The starting design was a 94-residue minibinder with four helices, modelled against a phospholipase from Ligilactobacillus murinus.

Target: MTLDQYIAVDDNGSVKFDLQKAKQDQQSIDVLNVGNAINDLSLNIEAEGYTSTVNGVFRALFPIGSYGNYCGKGNKGWNKKPIDDLDATCRAHDACFKGFNAKSKSCNRAFISKLRPIANRTPITTYKGVYARVAIKIFSVWT

Starting design: LLLILLAYSIPIPAGGYYSDDDVKKAIDLIKKFLKIMKIAMTGDDDDDDEDFNKFLDKIEKDYKKAYNEVKKKKNGKVTLADLILILLKVVLPD

Structure prediction before any mutation:
Amino acid sequence: MTLDQYIAVDDNGSVKFDLQKAKQDQQSIDVLNVGNAINDLSLNIEAEGYTSTVNGVFRALFPIGSYGNYCGKGNKGWNKKPIDDLDATCRAHDACFKGFNAKSKSCNRAFISKLRPIANRTPITTYKGVYARVAIKIFSVWT
Amino acid sequence: LLLILLAYSIPIPAGGYYSDDDVKKAIDLIKKFLKIMKIAMTGDDDDDDEDFNKFLDKIEKDYKKAYNEVKKKKNGKVTLADLILILLKVVLPD
């Protein structure tokens, strides 16, 4: 997949994604979503400047790093049903650490082995799909 | 999350092509993103984690390597699409 055929710089120096051409070429919804994101970012940079736009996106990232009831910060107690397979995998990972530090190599290896099939069947364009993949990458550090 | 990752880690160049300096900025933003995610996922805000710092160094090396390969192949005409593909290759496991 080559996105660069849809990317252009307009007369003001702004980067634009040609959504009309991508739709005509029958590109996937994932490609169109990336294109929309590029255009939204470019419009916000024109309105507020690069530094303000990045800081605003950074503030939106502050609640990121959690998923469902058990993934990441904000454990909602052990009596809640996991919302899906990813959340259940995080619950099992949390339970593995009872009496352990958060960097147990054996707990992380088990976690990653369960995350990998979840990531493989979940689109990278979804929050769930990116969360699972980033978790694999980060927790691989302590295996 | 993909929208946020793209916006956070890839600057928009004025001329449509990315320079070595733009890539340095992109790498710094990627490392900041990974630090934020590490803290959020593990609850550990320890800046002195040697294994994680080595991981960030490897991310930087892998990104620079991929960028230099694209730069050579395209005679310096590195676009936003190129950086998005490098980001996905280096930062995500698949």

The binder's second helix lay across a largely hydrophobic surface, with its Met41 against the target's Tyr131, Val134, Ala135 and Phe139. Its third helix met the target's Lys137, Val141 and Trp142, and its fourth reached the target's N-terminus. All structures and outcomes described here were computed, not measured.

## Step 1: Positions 34 and 55

With Leu34→Ile and Phe55→Tyr in place, the binder was predicted to underperform the starting design, which remained the working design. Position 34 still only grazed the target's Ile138. In the third helix, Tyr55 kept phenylalanine's contact with the target's Val141 but lost Lys137, so the added hydroxyl may have fitted poorly.

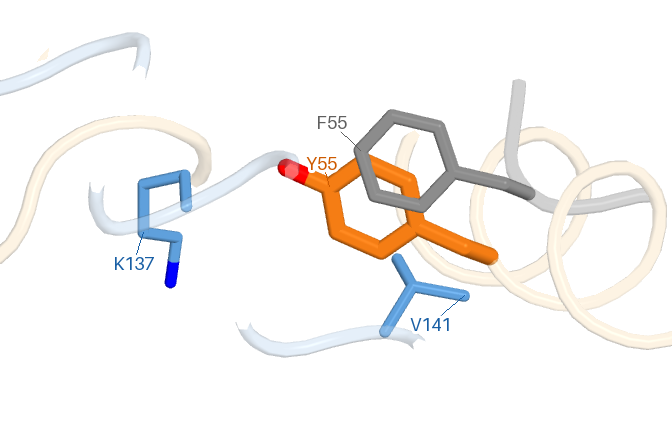
Phe55→Tyr beside the target's Lys137 and Val141, with the old side chain gray, the new one orange and target residues blue. Here and below, any dashes link polar atoms that lie close in one sampled model; only those that persist from model to model count as bonds in the text.

## Step 2: Positions 1 and 36

The variant with Leu1→Lys and Ile36→Pro showed a loss in predicted affinity. Lys1 gave up a faint contact with the target's Val130. Pro36 reached the target's Phe62, but proline lacks a backbone NH and may have disturbed the second helix. The binder's Asp49 also lost its hydrogen bond to the target's Trp142.

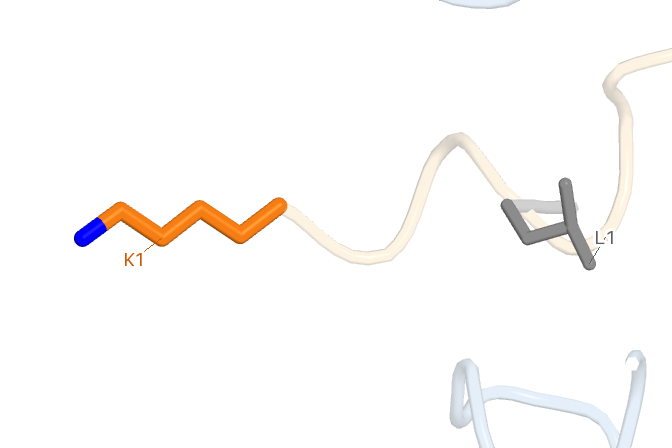
Leu1→Lys, with the old binder laid onto the new pose and no target residue close enough to draw.

## Step 3: Positions 14 and 41

Ala14→Ile with Met41→Ile gave a weaker binder in the model. Loop residue Ile14 only brushed the target. Ile41 retained the target's Tyr131 and Phe139 but lost Val134 and Ala135, suggesting that a branched side chain could not follow methionine's path.

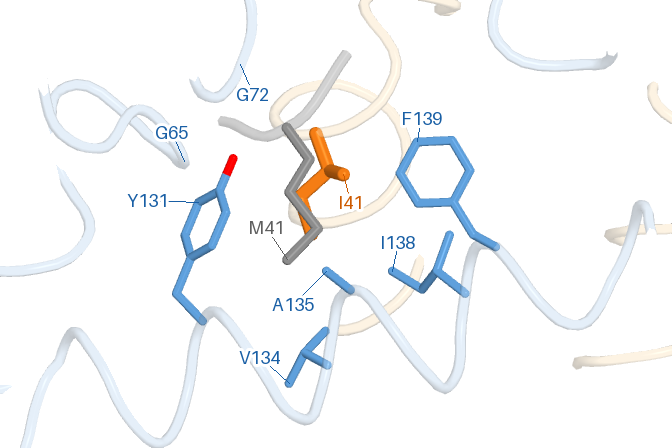
Met41→Ile among the target's Tyr131, Val134, Ala135 and Phe139.

## Step 4: Positions 11 and 55

Carrying Pro11→Met and Phe55→Trp, the binder was predicted to fall far below the working design. Met11 loosened the loop's contact with the target's Tyr50. Trp55 added the target's Ile138, but the binder's Val90 lost its backbone hydrogen bond to the target's Lys137, perhaps displaced by the larger ring.

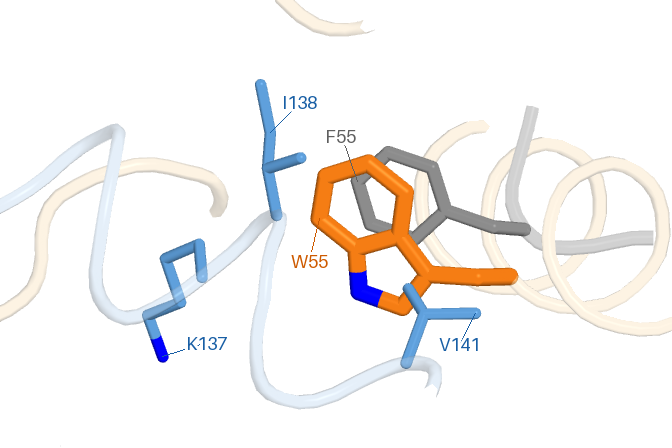
Phe55→Trp with the target's Lys137, Ile138 and Val141.

## Step 5: Positions 6 and 34

Leu6→Met with Leu34→Arg brought a large loss in predicted affinity. Neither leucine had engaged the target firmly, and the variant could not be placed reliably, so contacts offered no explanation. A charge near the target's hydrophobic Ile138 was one possible cause.

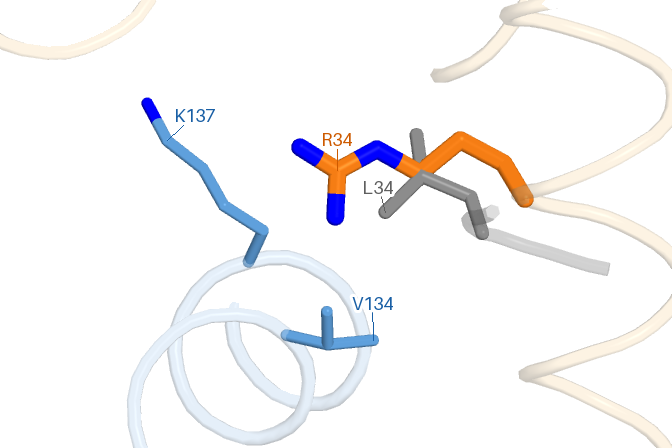
Leu34→Arg near the target's Val134 and Lys137.

## Step 6: Positions 8 and 93

Tyr8→Phe with Pro93→Met made a stronger predicted binder, which became the working design. In the first helix, Tyr8 had made no stable contact, whereas Phe8 met the target's Ile38, Leu41 and Ile45 and formed a backbone hydrogen bond with its Tyr50. Removing the hydroxyl plausibly suited these nonpolar neighbors. Met93 touched the target more lightly than proline had, but the adjacent Asp94 gained a salt bridge to the target's Arg116. Either replacement could have been responsible.

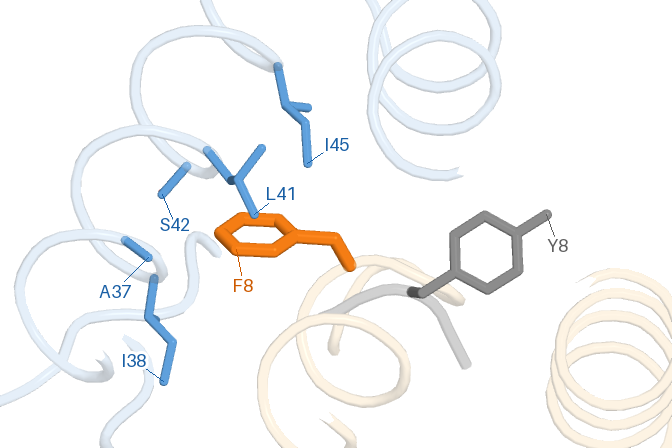
Tyr8→Phe by the target's Ile38, Leu41 and Ile45, with the old binder laid onto the new pose.

## Step 7: Positions 5 and 8

With Leu5→Asn and Phe8→His, the binder appeared to roughly match the working design in predicted affinity and was not adopted. The pose shifted, and both polar side chains left the interface, abandoning the target's Val57 and the patch around its Leu41. The contacts did not explain why this cost so little.

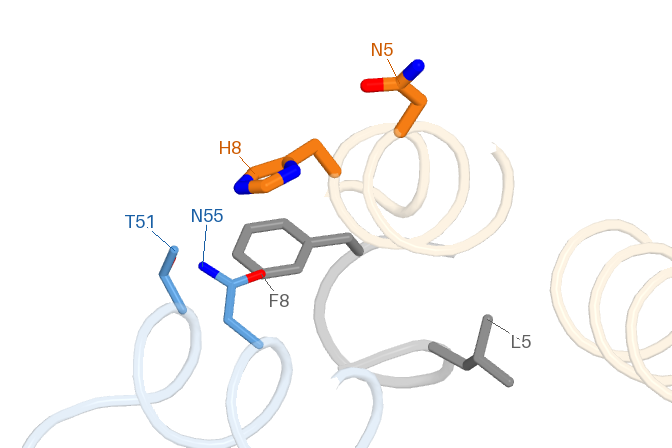
Phe8→His and Leu5→Asn near the target's Thr51 and Asn55, with the old binder laid onto the new pose.

## Step 8: Positions 32 and 38

The pairing of Lys32→Arg and Lys38→Phe lowered predicted affinity. Position 32 remained unengaged. Phe38 kept the target's Ile138 and Trp142 and removed a positive charge near its Lys103. However, the binder's Thr42 lost the target's Trp142, so the rigid ring may have unsettled its neighbors.

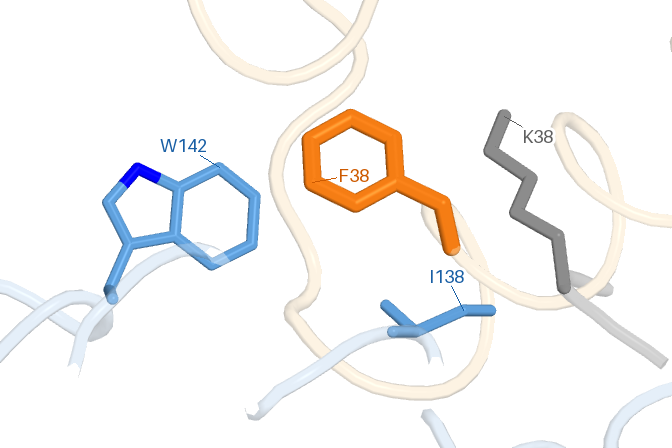
Lys38→Phe against the target's Ile138 and Trp142.

## Step 9: Positions 52 and 55

As a variant of the working design, Phe52→Leu with Phe55→Tyr was a much weaker predicted binder. Phe52 had rested on the target's Ile138 and Trp142, while the smaller leucine only skimmed its Val141 and Trp142. Tyr55 again lost the target's Lys137. Both changes probably loosened the third helix's hold.

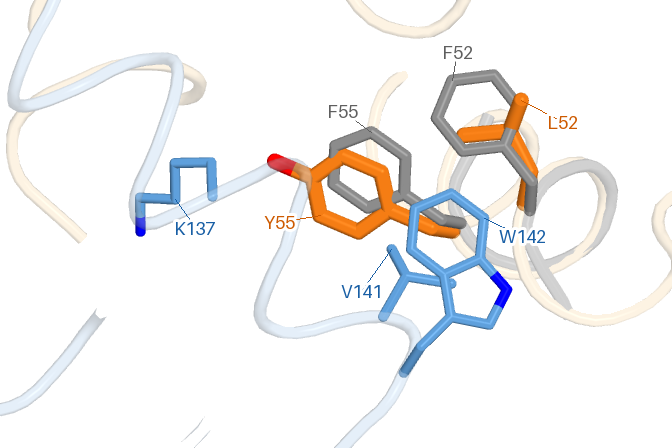
Phe55→Tyr and Phe52→Leu by the target's Lys137, Val141 and Trp142, with the old binder laid onto the new pose.

## Step 10: Positions 41 and 92

With Met41→Val and Leu92→Gln, the binder was expected to underperform the working design by a wide margin. The short valine reached only the target's Phe139. In the fourth helix, polar Gln92 left the target's Ile124, Val130 and Arg133, which leucine had covered. Both losses of nonpolar packing likely contributed.

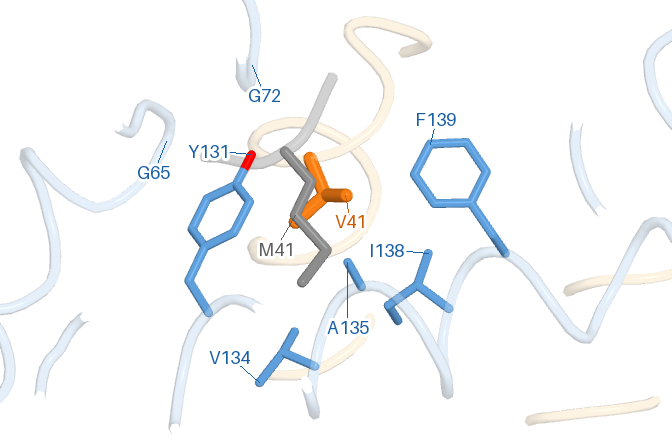
Met41→Val among the target's Tyr131, Val134, Ala135 and Phe139.

## Step 11: Positions 1 and 41

Leu1→Tyr together with Met41→Phe reduced computed affinity. Tyr1 traded light contacts with the target's Tyr127 and Val130 for its Thr125. Phe41 kept all of methionine's partners and added the target's Ile138, but the binder's Lys38 lost that same residue. Shape may have mattered more than bulk.

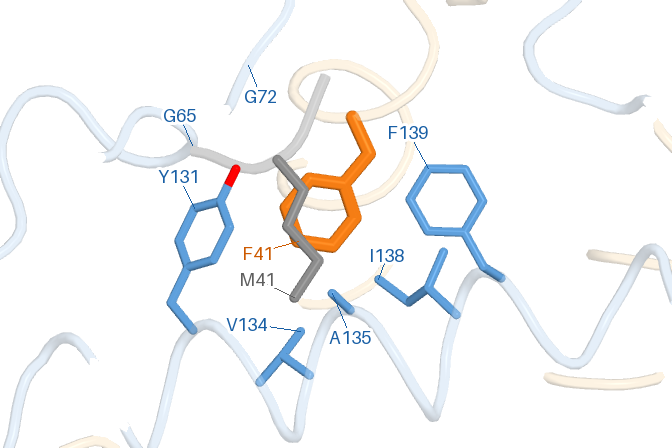
Met41→Phe among the target's Tyr131, Val134, Ala135, Ile138 and Phe139.

## Step 12: Positions 4 and 33

Ile4→Asn with Phe33→Asp was predicted to bind about as well as the working design, which was retained. Asn4 lost the target's Ala37 and Leu41, and Asp33 lost its Leu61 and Val134. The pose shifted, and new nonpolar contacts, including the binder's Leu3 with the target's Leu41, may have compensated.

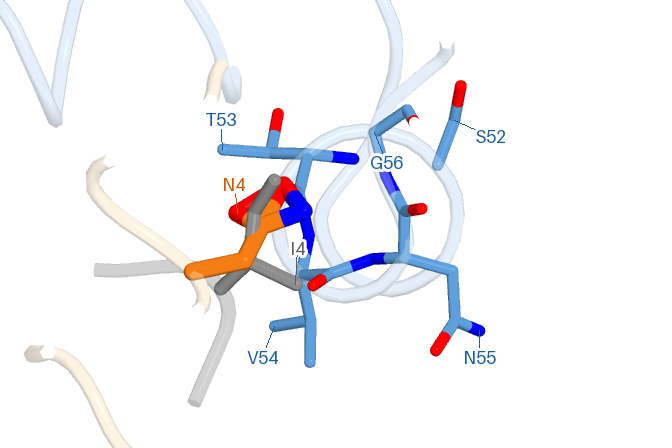
Ile4→Asn near the target's Ser52 to Gly56, with the old binder laid onto the new pose.

## Step 13: Positions 5 and 40

With Leu5→Phe and Ala40→Glu in place, the modelled binder roughly equalled the working design and was set aside. Phe5 stayed on the target's Val57. Glu40 added the target's Ile64 while keeping its Gly65 and the hydrogen bond to its Lys73. That bond joined the two backbones, which may explain the tolerance for a different side chain.

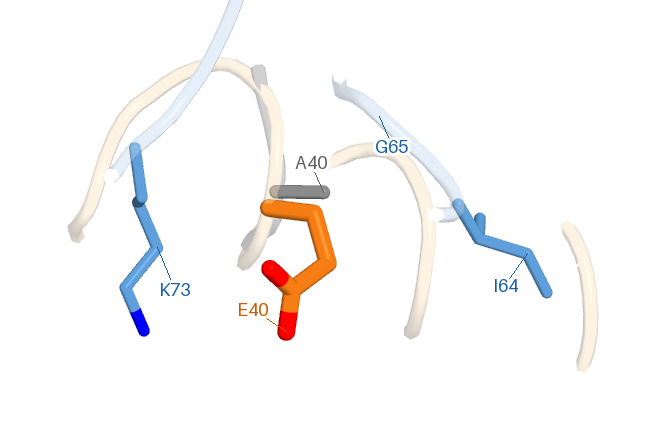
Ala40→Glu beside the target's Ile64, Gly65 and Lys73, with the old binder laid onto the new pose.

## Step 14: Positions 37 and 44

The variant with Met37→Ile and Asp44→Glu lost predicted affinity. In a shifted pose, Ile37 kept the target's Val134 but lost Gly65 and Tyr131, again suggesting that methionine's reach mattered on the second helix. Loop residue Glu44 still touched the target's Lys103, but without aspartate's salt bridge.

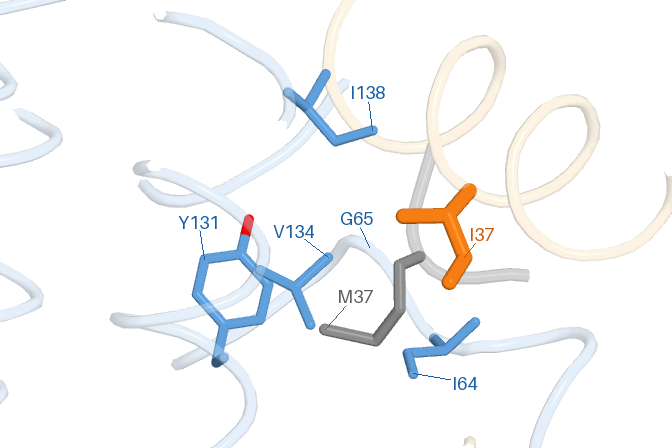
Met37→Ile near the target's Gly65, Tyr131 and Val134.

## Step 15: Positions 41 and 52

Met41→Ser with Phe52→Leu made a far weaker binder in the prediction. No dependable pose emerged for inspection. Shrinking both side chains presumably removed too much packing around the target's Phe139 and Trp142.

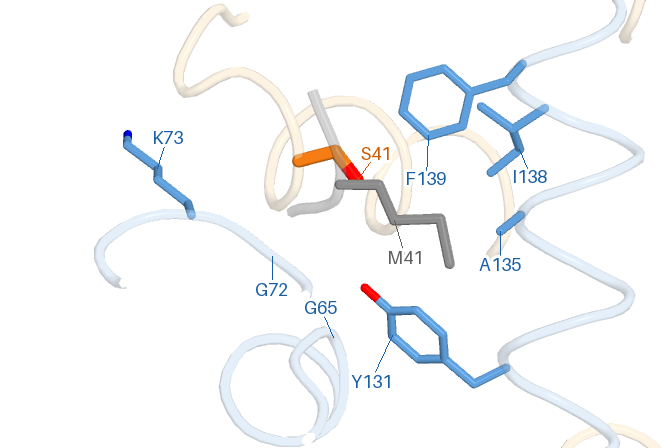
Met41→Ser near the target's Tyr131, Ala135 and Phe139, with the variant laid onto the earlier design's pose.

## Step 16: Positions 85 and 88

With Leu85→Asn and Leu88→Tyr on the fourth helix, the binder was predicted to outbind the working design by a large margin, and replaced it. Leu85 had leaned on the target's Met1, whereas Asn85 hydrogen-bonded to that residue's backbone. Leu88 had scarcely reached the target's Ile124, but the larger Tyr88 spanned its Met1, Val34, Ile124 and Thr125. The binder's Leu1 and Leu2 also gained contacts. A polar bond beside a better-filled surface probably explained the gain, though neither replacement was tested alone.

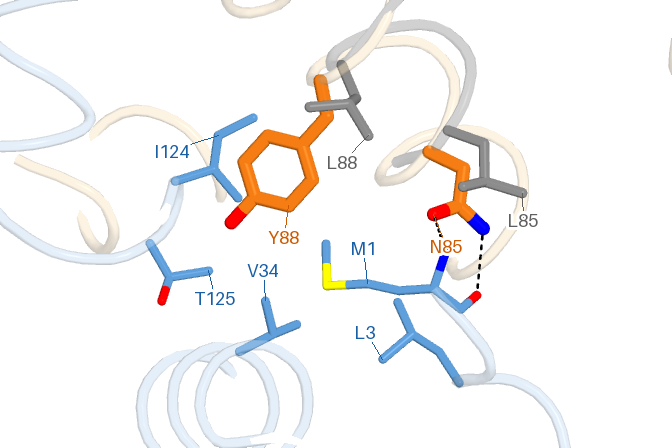
Leu88→Tyr and Leu85→Asn with the target's Met1, Leu3, Val34, Ile124 and Thr125.

## Step 17: Positions 32 and 85

Lys32→Glu with Asn85→Ser caused a steep drop in predicted affinity. Lys32 had by now settled on the target's Phe58, which glutamate hardly touched. Ser85 lost the hydrogen bond to the target's Met1, perhaps because it was too short.

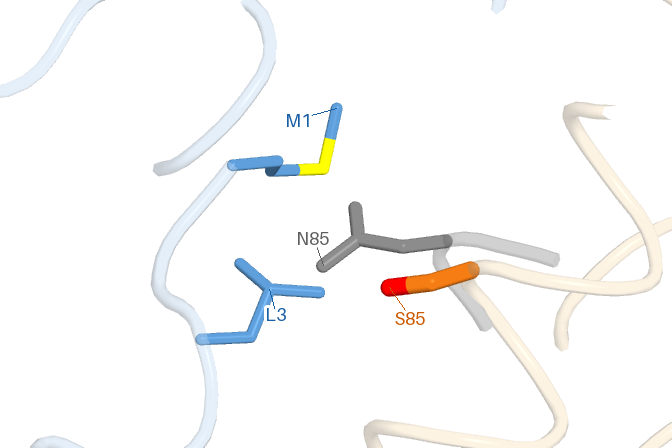
Asn85→Ser near the target's Met1 and Leu3.

## Step 18: Positions 2 and 33

Leu2→Val with Phe33→Gly gave a much weaker modelled binder. Val2 left the target's Asn33, Val34, Ala37 and Thr125 for its Leu61. Gly33 lost the target's Val134 and retained little contact with Leu61. Since aspartate had been tolerated at position 33, the displaced N-terminus or glycine's poor helix propensity may have mattered more than the missing ring.

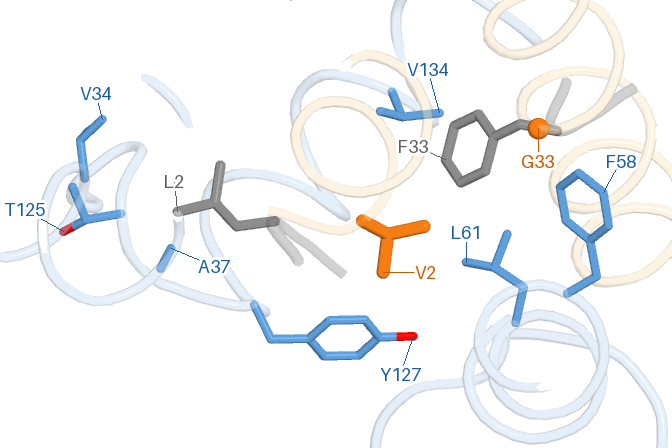
Leu2→Val and Phe33→Gly with the target's Val34, Ala37, Leu61, Thr125 and Val134.

## What the predictions favor

The best design came from step 16 and carried Tyr8→Phe, Pro93→Met, Leu85→Asn and Leu88→Tyr. Its interface was confidently modelled, and its predicted binding far exceeded that of the starting design.

Final design: LLLILLAFSIPIPAGGYYSDDDVKKAIDLIKKFLKIMKIAMTGDDDDDDEDFNKFLDKIEKDYKKAYNEVKKKKNGKVTLADLINILYKVVLMD

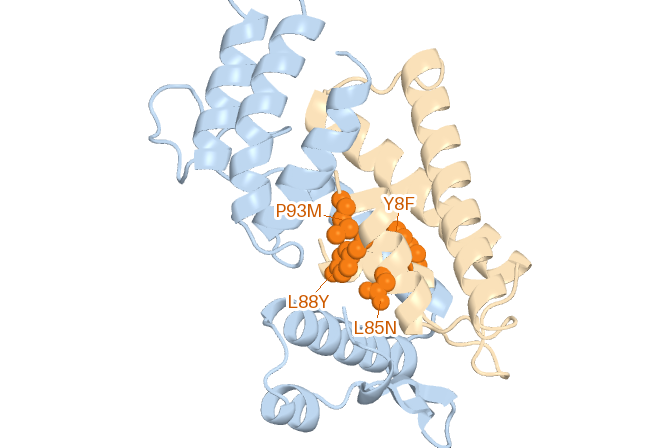
The final complex, with the target pale blue, the binder pale orange and side chains that differ from the start as orange spheres.

Because replacements came in pairs, each preference is an inference. The predictions favored flexible, unbranched methionines at binder positions 37 and 41, against the target's Tyr131 and Val134, and phenylalanines at 52 and 55, along its Lys137 to Trp142. Near the target's N-terminus, they favored a hydrogen-bonding asparagine at 85 and a broad tyrosine ring at 88. Leucines at 2 and 92 appeared to supply useful nonpolar packing.

Binder positions 4, 5, 8 and 40 were more forgiving, and Phe8 itself ended up on the target's Phe58. The predictions argued against branched, small or aromatic substitutes for Met41, leucine at 52, larger rings at 55, serine at 85, and proline or glycine within the second helix.